The target is a DUF4157 domain-containing protein from Chitinophagaceae.

Target sequence: MLPPQVIVVENAWLAKIAALKMGSQRVAMVVGRRIYLWGVNKADFLQQPAWVKHELAHVAQYQRYGVVKFLILYVFEWIKNGYYNNRFEVEARAAEQVP

Starting nanobody, numbered sequentially along the chain: QVQLVESGGGLVQAGGSLRLSCAASGFDFDRITVHWYRQAPGKEREWVAAIDDSDGSTHYADSVKGRFTISRDNAKNTVYLQMNSLKPEDTAVYYCNVRQSGFLLASEMYWGQGTQVTVSA

Predicted starting complex, target first:
Amino acid sequence: MLPPQVIVVENAWLAKIAALKMGSQRVAMVVGRRIYLWGVNKADFLQQPAWVKHELAHVAQYQRYGVVKFLILYVFEWIKNGYYNNRFEVEARAAEQVP
Amino acid sequence: QVQLVESGGGLVQAGGSLRLSCAASGFDFDRITVHWYRQAPGKEREWVAAIDDSDGSTHYADSVKGRFTISRDNAKNTVYLQMNSLKPEDTAVYYCNVRQSGFLLASEMYWGQGTQVTVSA
């Protein structure tokens, strides 16, 4: 179940661009409190609790720092540590394992 | 074309062993984390194990620690789950789950179709 302030946007063109860059058919992308989907509808997304928890961790990160500051911090982490070892991605993966 | 194919399930007596395979094609295998989940009838899907692509580290649910081992073969794009000392409580459909690296907080997640594991008393 999603927190009430979180908005899921289906068929989002921002997520489509990300899907093309990733070479992927199914993408979720978080900006602020919005989860943008491409290639997957809301019902299917919500039935994948690990994926939902991962994206909600990013929503919480946006709320903690604000949109602009979080994106700057995220990019610095990506440059320093890469995508997988980015501390914000490490945190999001840890959230997948919490009931 | 992205595909996840689980195999290796079957019927086994308690105390026995099975090795599950998850063949992942169409992914950049160096940039994916592979999880195993299982779902028993009437229960919610339960996380079992994961192998992290960055350092090859492995993680296990408490209920399977010491009995299950996850490993990967990058040449075959395949992740294995070796299940030893099986108990009837391990009976479930086992799913592999792949999450691929994102672009600017984008992520993707795929499920396989599942392979049935049945452990008889």

All structures and outcomes described here came from calculation, and no affinity was measured.

## Variant 1: positions 54 and 105

Changing the nanobody's Ser54 to Gly in CDR2 and Leu105 to Ile in CDR3 left predicted binding essentially unchanged. Neither this variant nor the starting design could be placed reliably on the target, so there were no contacts to interpret. The starting design remained the current lead.

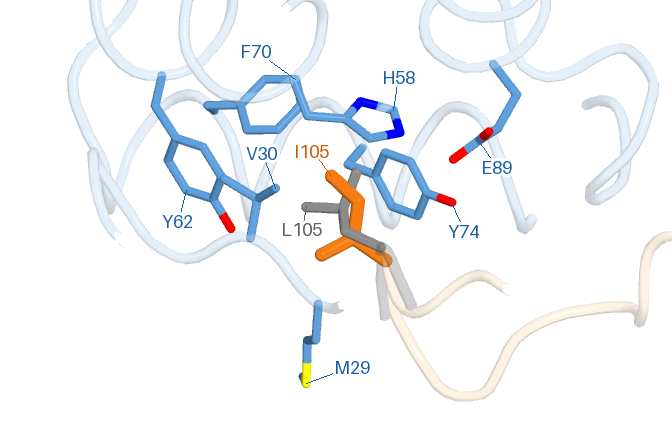
Leu105 to Ile near target His58, Tyr62, Phe70 and Tyr74, with the old side chain gray, the new one orange and target residues blue. Here and below, any dashes link polar atoms that lie close in one sampled model; a bond that most other predictions lack is treated as absent in the text.

## Variant 2: positions 33 and 100

Thr33 to Val in CDR1, together with Gln100 to Leu in CDR3, made no appreciable difference to the prediction. Both replaced polar side chains with hydrophobic ones, but the binding mode stayed uncertain and neither was kept.

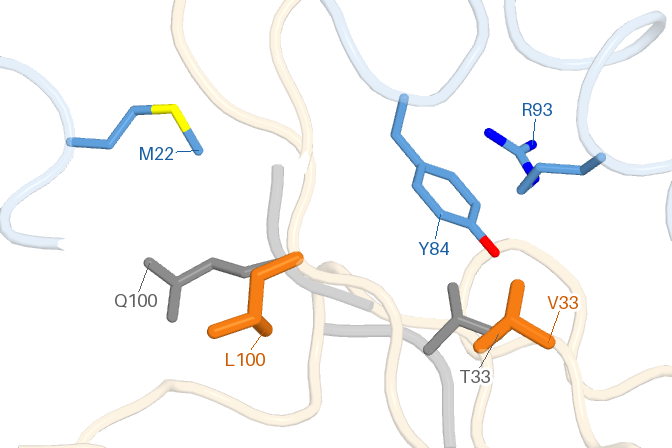
Thr33 to Val and Gln100 to Leu, shown with target Met22, Tyr84 and Arg93.

## Variant 3: positions 99 and 107

The CDR3 substitutions Arg99 to Leu and Ser107 to Thr were predicted to boost binding, and a well-defined complex emerged. Leu99 rested against target Ala50, Trp51 and Glu96. Thr107 formed a backbone-to-backbone hydrogen bond with target Ala28, hydrogen-bonded to His54 and Glu55, and packed against His54.

Leucine plausibly suited the alanine and tryptophan surface better than a long, charged arginine, while threonine offered a hydroxyl plus a methyl group for packing. Their individual contributions could not be separated, and both entered the current lead.

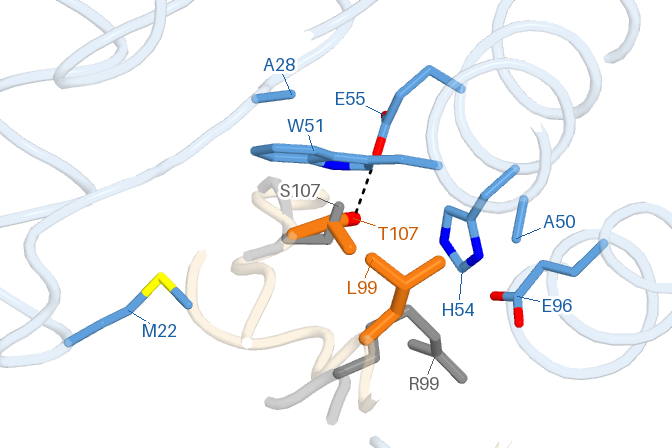
Arg99 to Leu and Ser107 to Thr, shown with target Ala28, Ala50, Trp51, His54, Glu55 and Glu96.

## Variant 4: position 108

Glu108 to Val in CDR3 came out level with the current lead in the prediction. Glutamate had touched target Met22 and Ser24 and hydrogen-bonded to Ser24. Valine preserved the packing without the hydrogen bond, suggesting that this bond contributed little. Glu108 stayed.

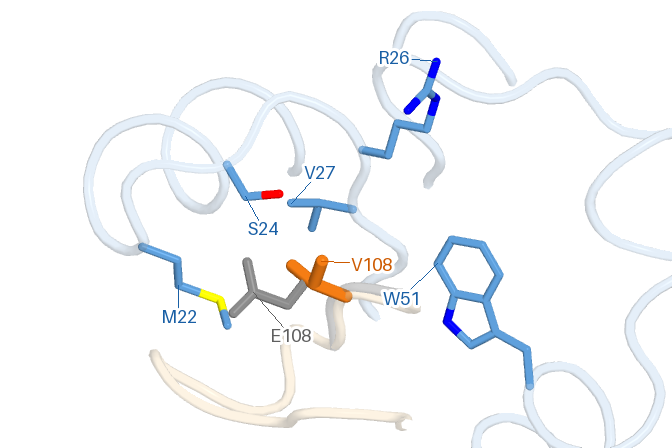
Glu108 to Val beside target Met22, Ser24 and Arg26.

## Variant 5: positions 33 and 101

Thr33 to Phe in CDR1 with Ser101 to Ala in CDR3 gave a predicted loss. Thr33 had grazed target Tyr84, Arg93, Glu96 and Gln97, whereas the larger phenylalanine only brushed Tyr84. Ala101 still met target Tyr83 but lacked serine's hydrogen bond to Glu89.

Elsewhere, nanobody Met109 gained contacts, while Arg31, Tyr37 and Leu99 each lost packing. Removing hydroxyl groups from a largely polar region may have been costly, and the pair was discarded.

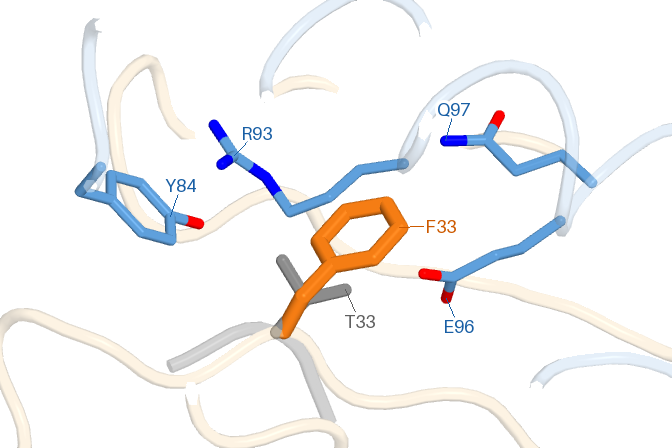
Thr33 to Phe near target Tyr84, Arg93, Glu96 and Gln97.

## Variant 6: positions 54 and 101

With Ser54 to Thr in CDR2 and Ser101 to Arg in CDR3, predicted binding was weaker. Position 54 exchanged packing on target Tyr84 for a hydrogen bond to Arg93. Arg101 lost serine's bond to target Glu89 and formed a salt bridge with Glu96, but also lay against the positively charged Arg93. Repulsion may have offset the salt bridge, a hazard wherever opposite charges sit close together on a target. Both serines were retained.

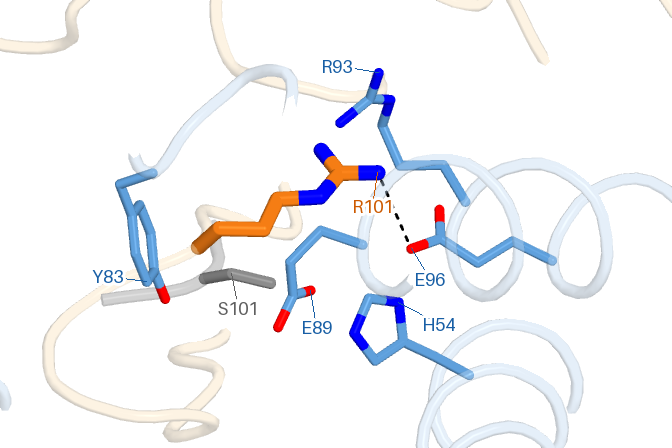
Ser101 to Arg among target Tyr83, Glu89, Arg93 and Glu96.

## Variant 7: positions 101 and 107

Ser101 to Leu and Thr107 to Phe, both in CDR3, were strongly disfavored by the calculation. The complex could no longer be modelled with confidence. The original hydroxyls had engaged target Glu89 from position 101, and His54 and Glu55 from position 107. Larger, nonpolar replacements could not make those bonds and may also have crowded the loop. Neither was adopted.

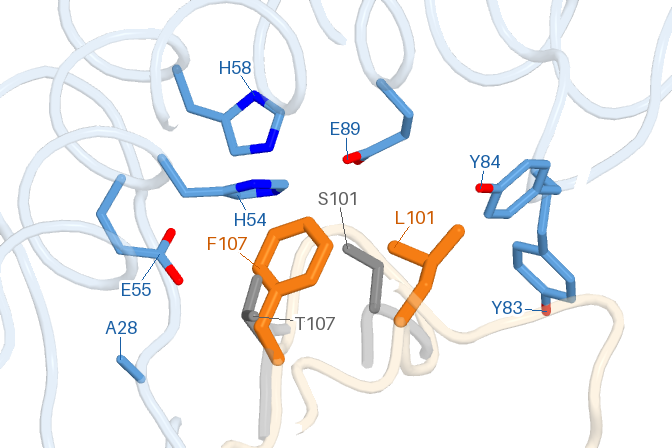
Ser101 to Leu and Thr107 to Phe, shown with target His54, Glu55, Tyr83 and Glu89.

## Variant 8: positions 33 and 105

Combining Thr33 to Asn in CDR1 with Leu105 to Gly in CDR3 produced a predicted gain. Where threonine had made only glancing contacts, Asn33 hydrogen-bonded to the backbone of target Arg93. Leu105 had packed against target His58, Tyr62, Phe70 and Tyr74; glycine gave this up and made a backbone hydrogen bond to Tyr74.

Losing so much aromatic packing would ordinarily be costly. Glycine's conformational freedom may have let the loop settle better, or the asparagine amide may have supplied the advantage. The current lead took on both substitutions.

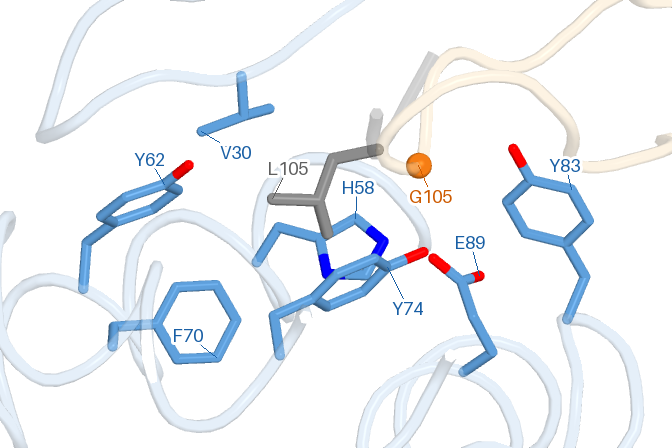
Leu105 to Gly beside target His58, Tyr62, Phe70 and Tyr74.

## Variant 9: positions 31 and 104

Arg31 to Ser in CDR1 and Leu104 to Phe in CDR3 were predicted to diminish binding. Ser31 maintained contact with target Tyr84. Leu104 had packed on target Met29, but phenylalanine merely skimmed Met29, Tyr74, Val75 and Tyr83, suggesting that its flat ring fitted less well.

Despite some new packing elsewhere, nanobody Asn33 and Asp53 lost their hydrogen bonds to target Arg93 and Tyr84, respectively. The current lead was unchanged.

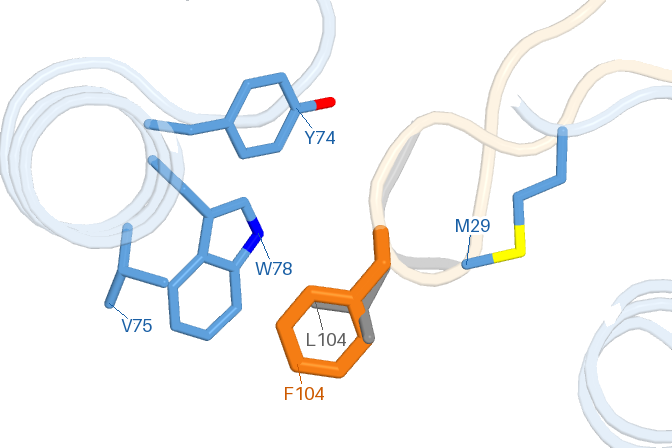
Leu104 to Phe near target Met29, Tyr74, Val75 and Trp78.

## Variant 10: position 30

Asp30 to Thr in CDR1 was neutral in the prediction. Both side chains lay at the fringe of target Tyr84, where removing a charge apparently mattered little. Asp30 was kept.

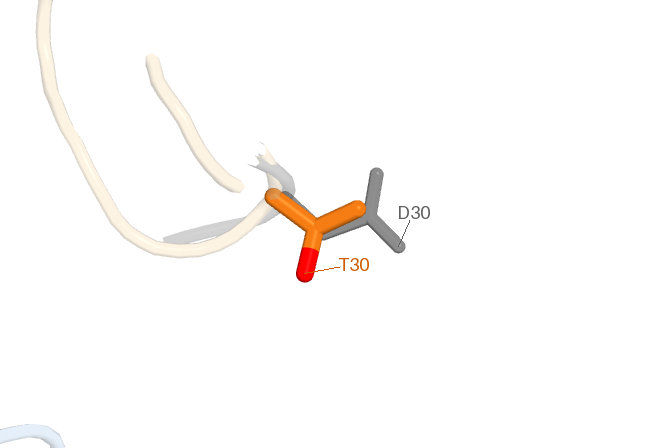
Asp30 to Thr, with no target residue near enough to be drawn.

## Variant 11: positions 99 and 104

The CDR3 pair Leu99 to Phe and Leu104 to Asp came out far behind in the prediction, and no reliable binding mode remained. Leu99 had contacted target Trp51, His54 and Glu96, and Leu104 had contacted Met29. A rigid ring might have fitted poorly at the first site, while a carboxylate against methionine would shed water without gaining a polar partner. Either could have been responsible, and both leucines stayed.

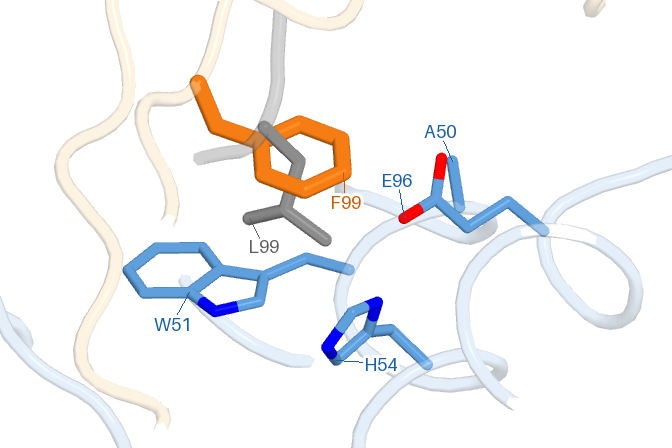
Leu99 to Phe, shown with target Ala50, Trp51, His54 and Glu96.

## Variant 12: positions 105 and 107

Gly105 to Leu and Thr107 to Ser, which restored the starting residues at these CDR3 positions, led to weaker predicted binding. Leu105 recovered its aromatic contacts but lost the backbone bond to target Tyr74. Ser107 preserved backbone pairing with target Ala28 and hydrogen bonds to Trp51 and Glu55, yet lacked threonine's His54 packing and its additional bond to the Ala28 backbone.

The result supported Gly105 and Thr107 as a pair without showing which mattered more, and both remained.

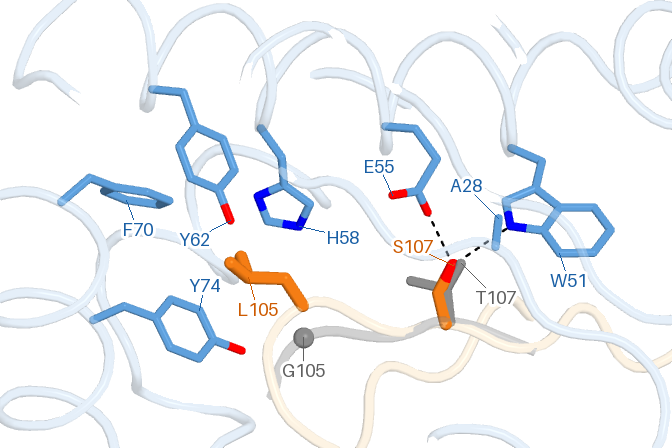
Gly105 to Leu and Thr107 to Ser, shown with target Ala28, Trp51, Glu55, His58 and Tyr74.

## Variant 13: position 108

Glu108 to Ala in CDR3 yielded a large predicted gain. Alanine gave up glutamate's packing and hydrogen bond with target Ser24 and only lightly touched Met22, Ser24, Arg26 and Val27. The neighboring nanobody Met109, however, now paired backbone to backbone with target Arg26, and framework Arg45 gained a backbone hydrogen bond to target Gln47. Thr107 bonded to target His54 in place of Trp51 and lost its additional bond to Ala28.

A small side chain probably allowed CDR3 to lie closer along the target strand. Valine had also removed the charge, in an earlier lead, without benefit, which pointed to size as the likelier cause. Ala108 joined the current lead.

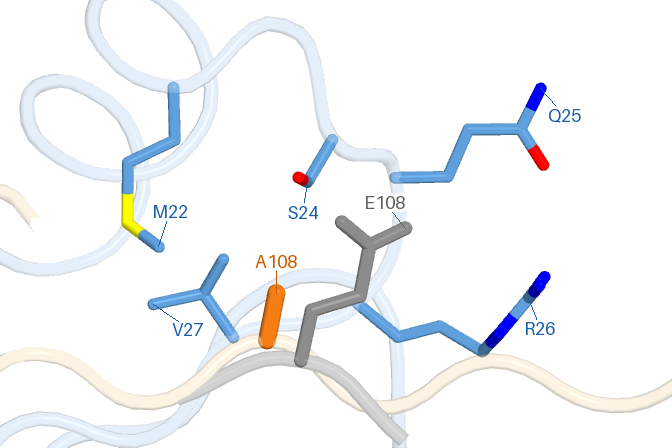
Glu108 to Ala alongside target Met22, Ser24, Arg26 and Val27.

## Variant 14: positions 99 and 110

After Leu99 to Trp and Tyr110 to Asn in CDR3, predicted binding was much weaker. Tryptophan added target Ala50 and His54 to leucine's contacts with Trp51 and Glu96. Asn110 scarcely reached target Ser24, where tyrosine had both packed and hydrogen-bonded.

Nanobody Asn33 also lost its bonds to target Arg93 and Glu96, although it and Asp52 gained contact with Tyr84. The bulky indole may have displaced neighboring residues, but the loss of tyrosine could equally have contributed. The variant was set aside.

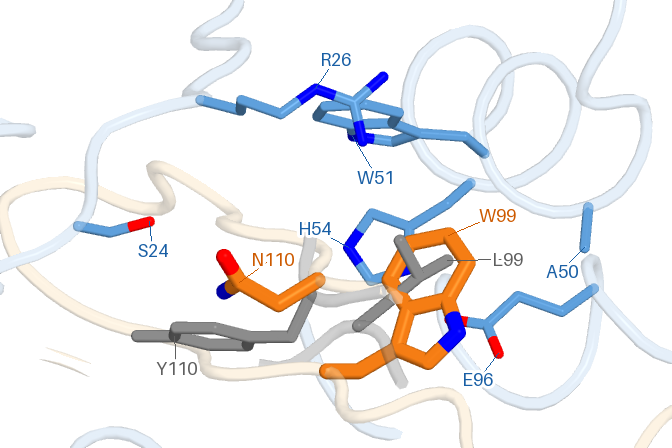
Leu99 to Trp and Tyr110 to Asn, shown with target Ser24, Ala50, Trp51, His54 and Glu96.

## Variant 15: position 107

Thr107 to Leu in CDR3 was predicted to diminish binding sharply. Leucine kept the backbone pairing with target Ala28 and packed against Trp51, His54 and Glu55, but could not reproduce threonine's hydrogen bonds to the latter two. Backbone bonds from nanobody Arg45, Gly102 and Met109 were also lost.

This single substitution indicated that the site needed a small hydroxyl-bearing side chain, probably because a larger hydrocarbon covered polar groups without satisfying them. Thr107 was retained.

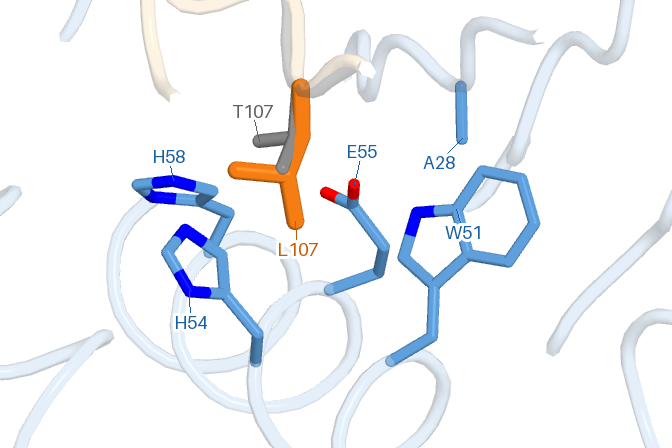
Thr107 to Leu among target Ala28, Trp51, His54 and Glu55.

## Variant 16: positions 103 and 108

Phe103 to Leu with Ala108 to Val, both in CDR3, was disfavored by the calculation. Leu103 kept phenylalanine's packing on target Lys21 and Met22 and its backbone bond to Tyr83, but no longer reached Ala18. Val108 pressed more firmly on target Met22 and Ser24 than alanine had.

Nanobody Ser101 gained a bond to target His54, while Gly102 lost its bond to Tyr83 and framework Trp47 lost contact with Pro49. Poorer filling at 103 and extra bulk at 108 were both plausible causes, and neither change was kept.

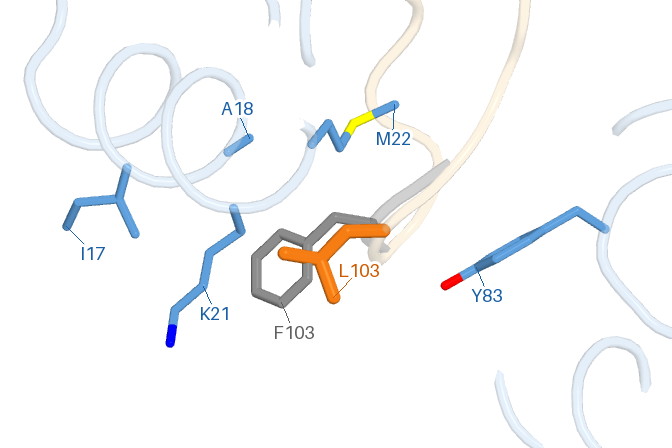
Phe103 to Leu near target Ala18, Lys21, Met22 and Tyr83.

## Variant 17: position 30

Asp30 to Leu in CDR1 had no clear effect on predicted binding. Like aspartate and threonine, leucine only grazed target Tyr84, consistent with a peripheral, tolerant position. The current lead stood.

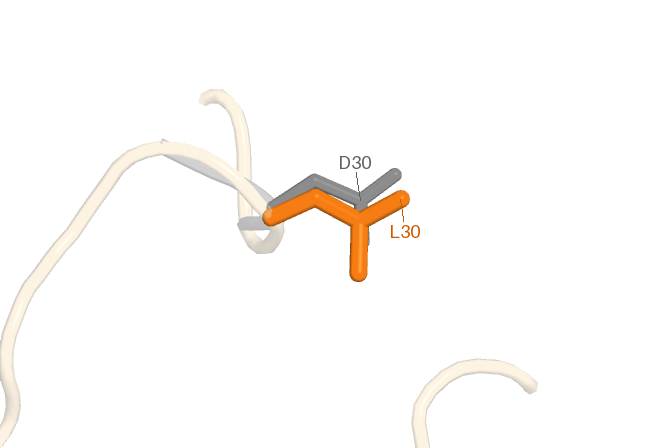
Asp30 to Leu, with no target residue lying within the view.

## The resulting design

Variant 13 was the best design overall, far ahead of the starting nanobody in the prediction and with a confidently modelled interface. It carried Thr33 to Asn, Arg99 to Leu, Leu105 to Gly, Ser107 to Thr and Glu108 to Ala.

Final sequence: QVQLVESGGGLVQAGGSLRLSCAASGFDFDRINVHWYRQAPGKEREWVAAIDDSDGSTHYADSVKGRFTISRDNAKNTVYLQMNSLKPEDTAVYYCNVLQSGFLGATAMYWGQGTQVTVSA

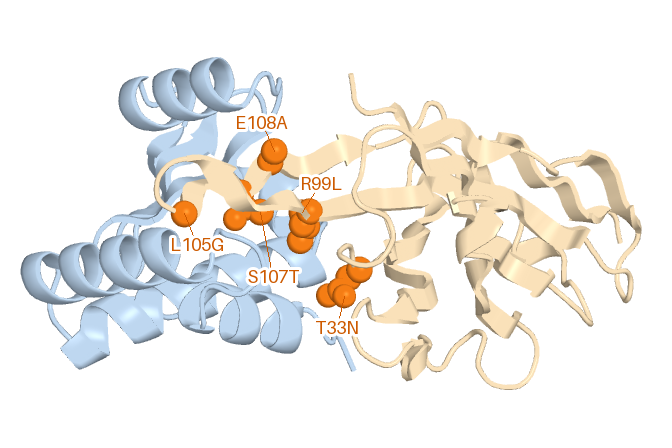
The whole final complex, with the target pale blue, the nanobody pale orange and side chains that differ from the start as orange spheres.

The predictions favored a CDR3 lying closely along the target strand, with nanobody Thr107 and Met109 pairing with the backbone of target Ala28 and Arg26. Single substitutions gave the clearest preferences: threonine at 107, bonding to target His54 and Glu55, and a small alanine at 108.

Paired substitutions suggested further preferences in the nanobody: leucine at 99 against target Trp51, phenylalanine at 103 against Ala18 and Met22, leucine at 104 against Met29, and tyrosine at 110 against Ser24. They also supported serine at 101 for target Glu89, asparagine at 33 for Arg93 and Glu96, and glycine at 105 beside Tyr74. Untested contacts completed the interface, including nanobody Asp53 with target Arg93 and framework Tyr37, Arg45 and Trp47 with the target's Asp44 to Ala50 region.

The calculations argued against large hydrophobic residues at 107 and, less directly, against aromatic rings at 99, charge or extra bulk at 104, and arginine at 101 near target Arg93. Position 30 offered little to gain. Overall, they favored close backbone fit and satisfied polar groups over added side-chain bulk.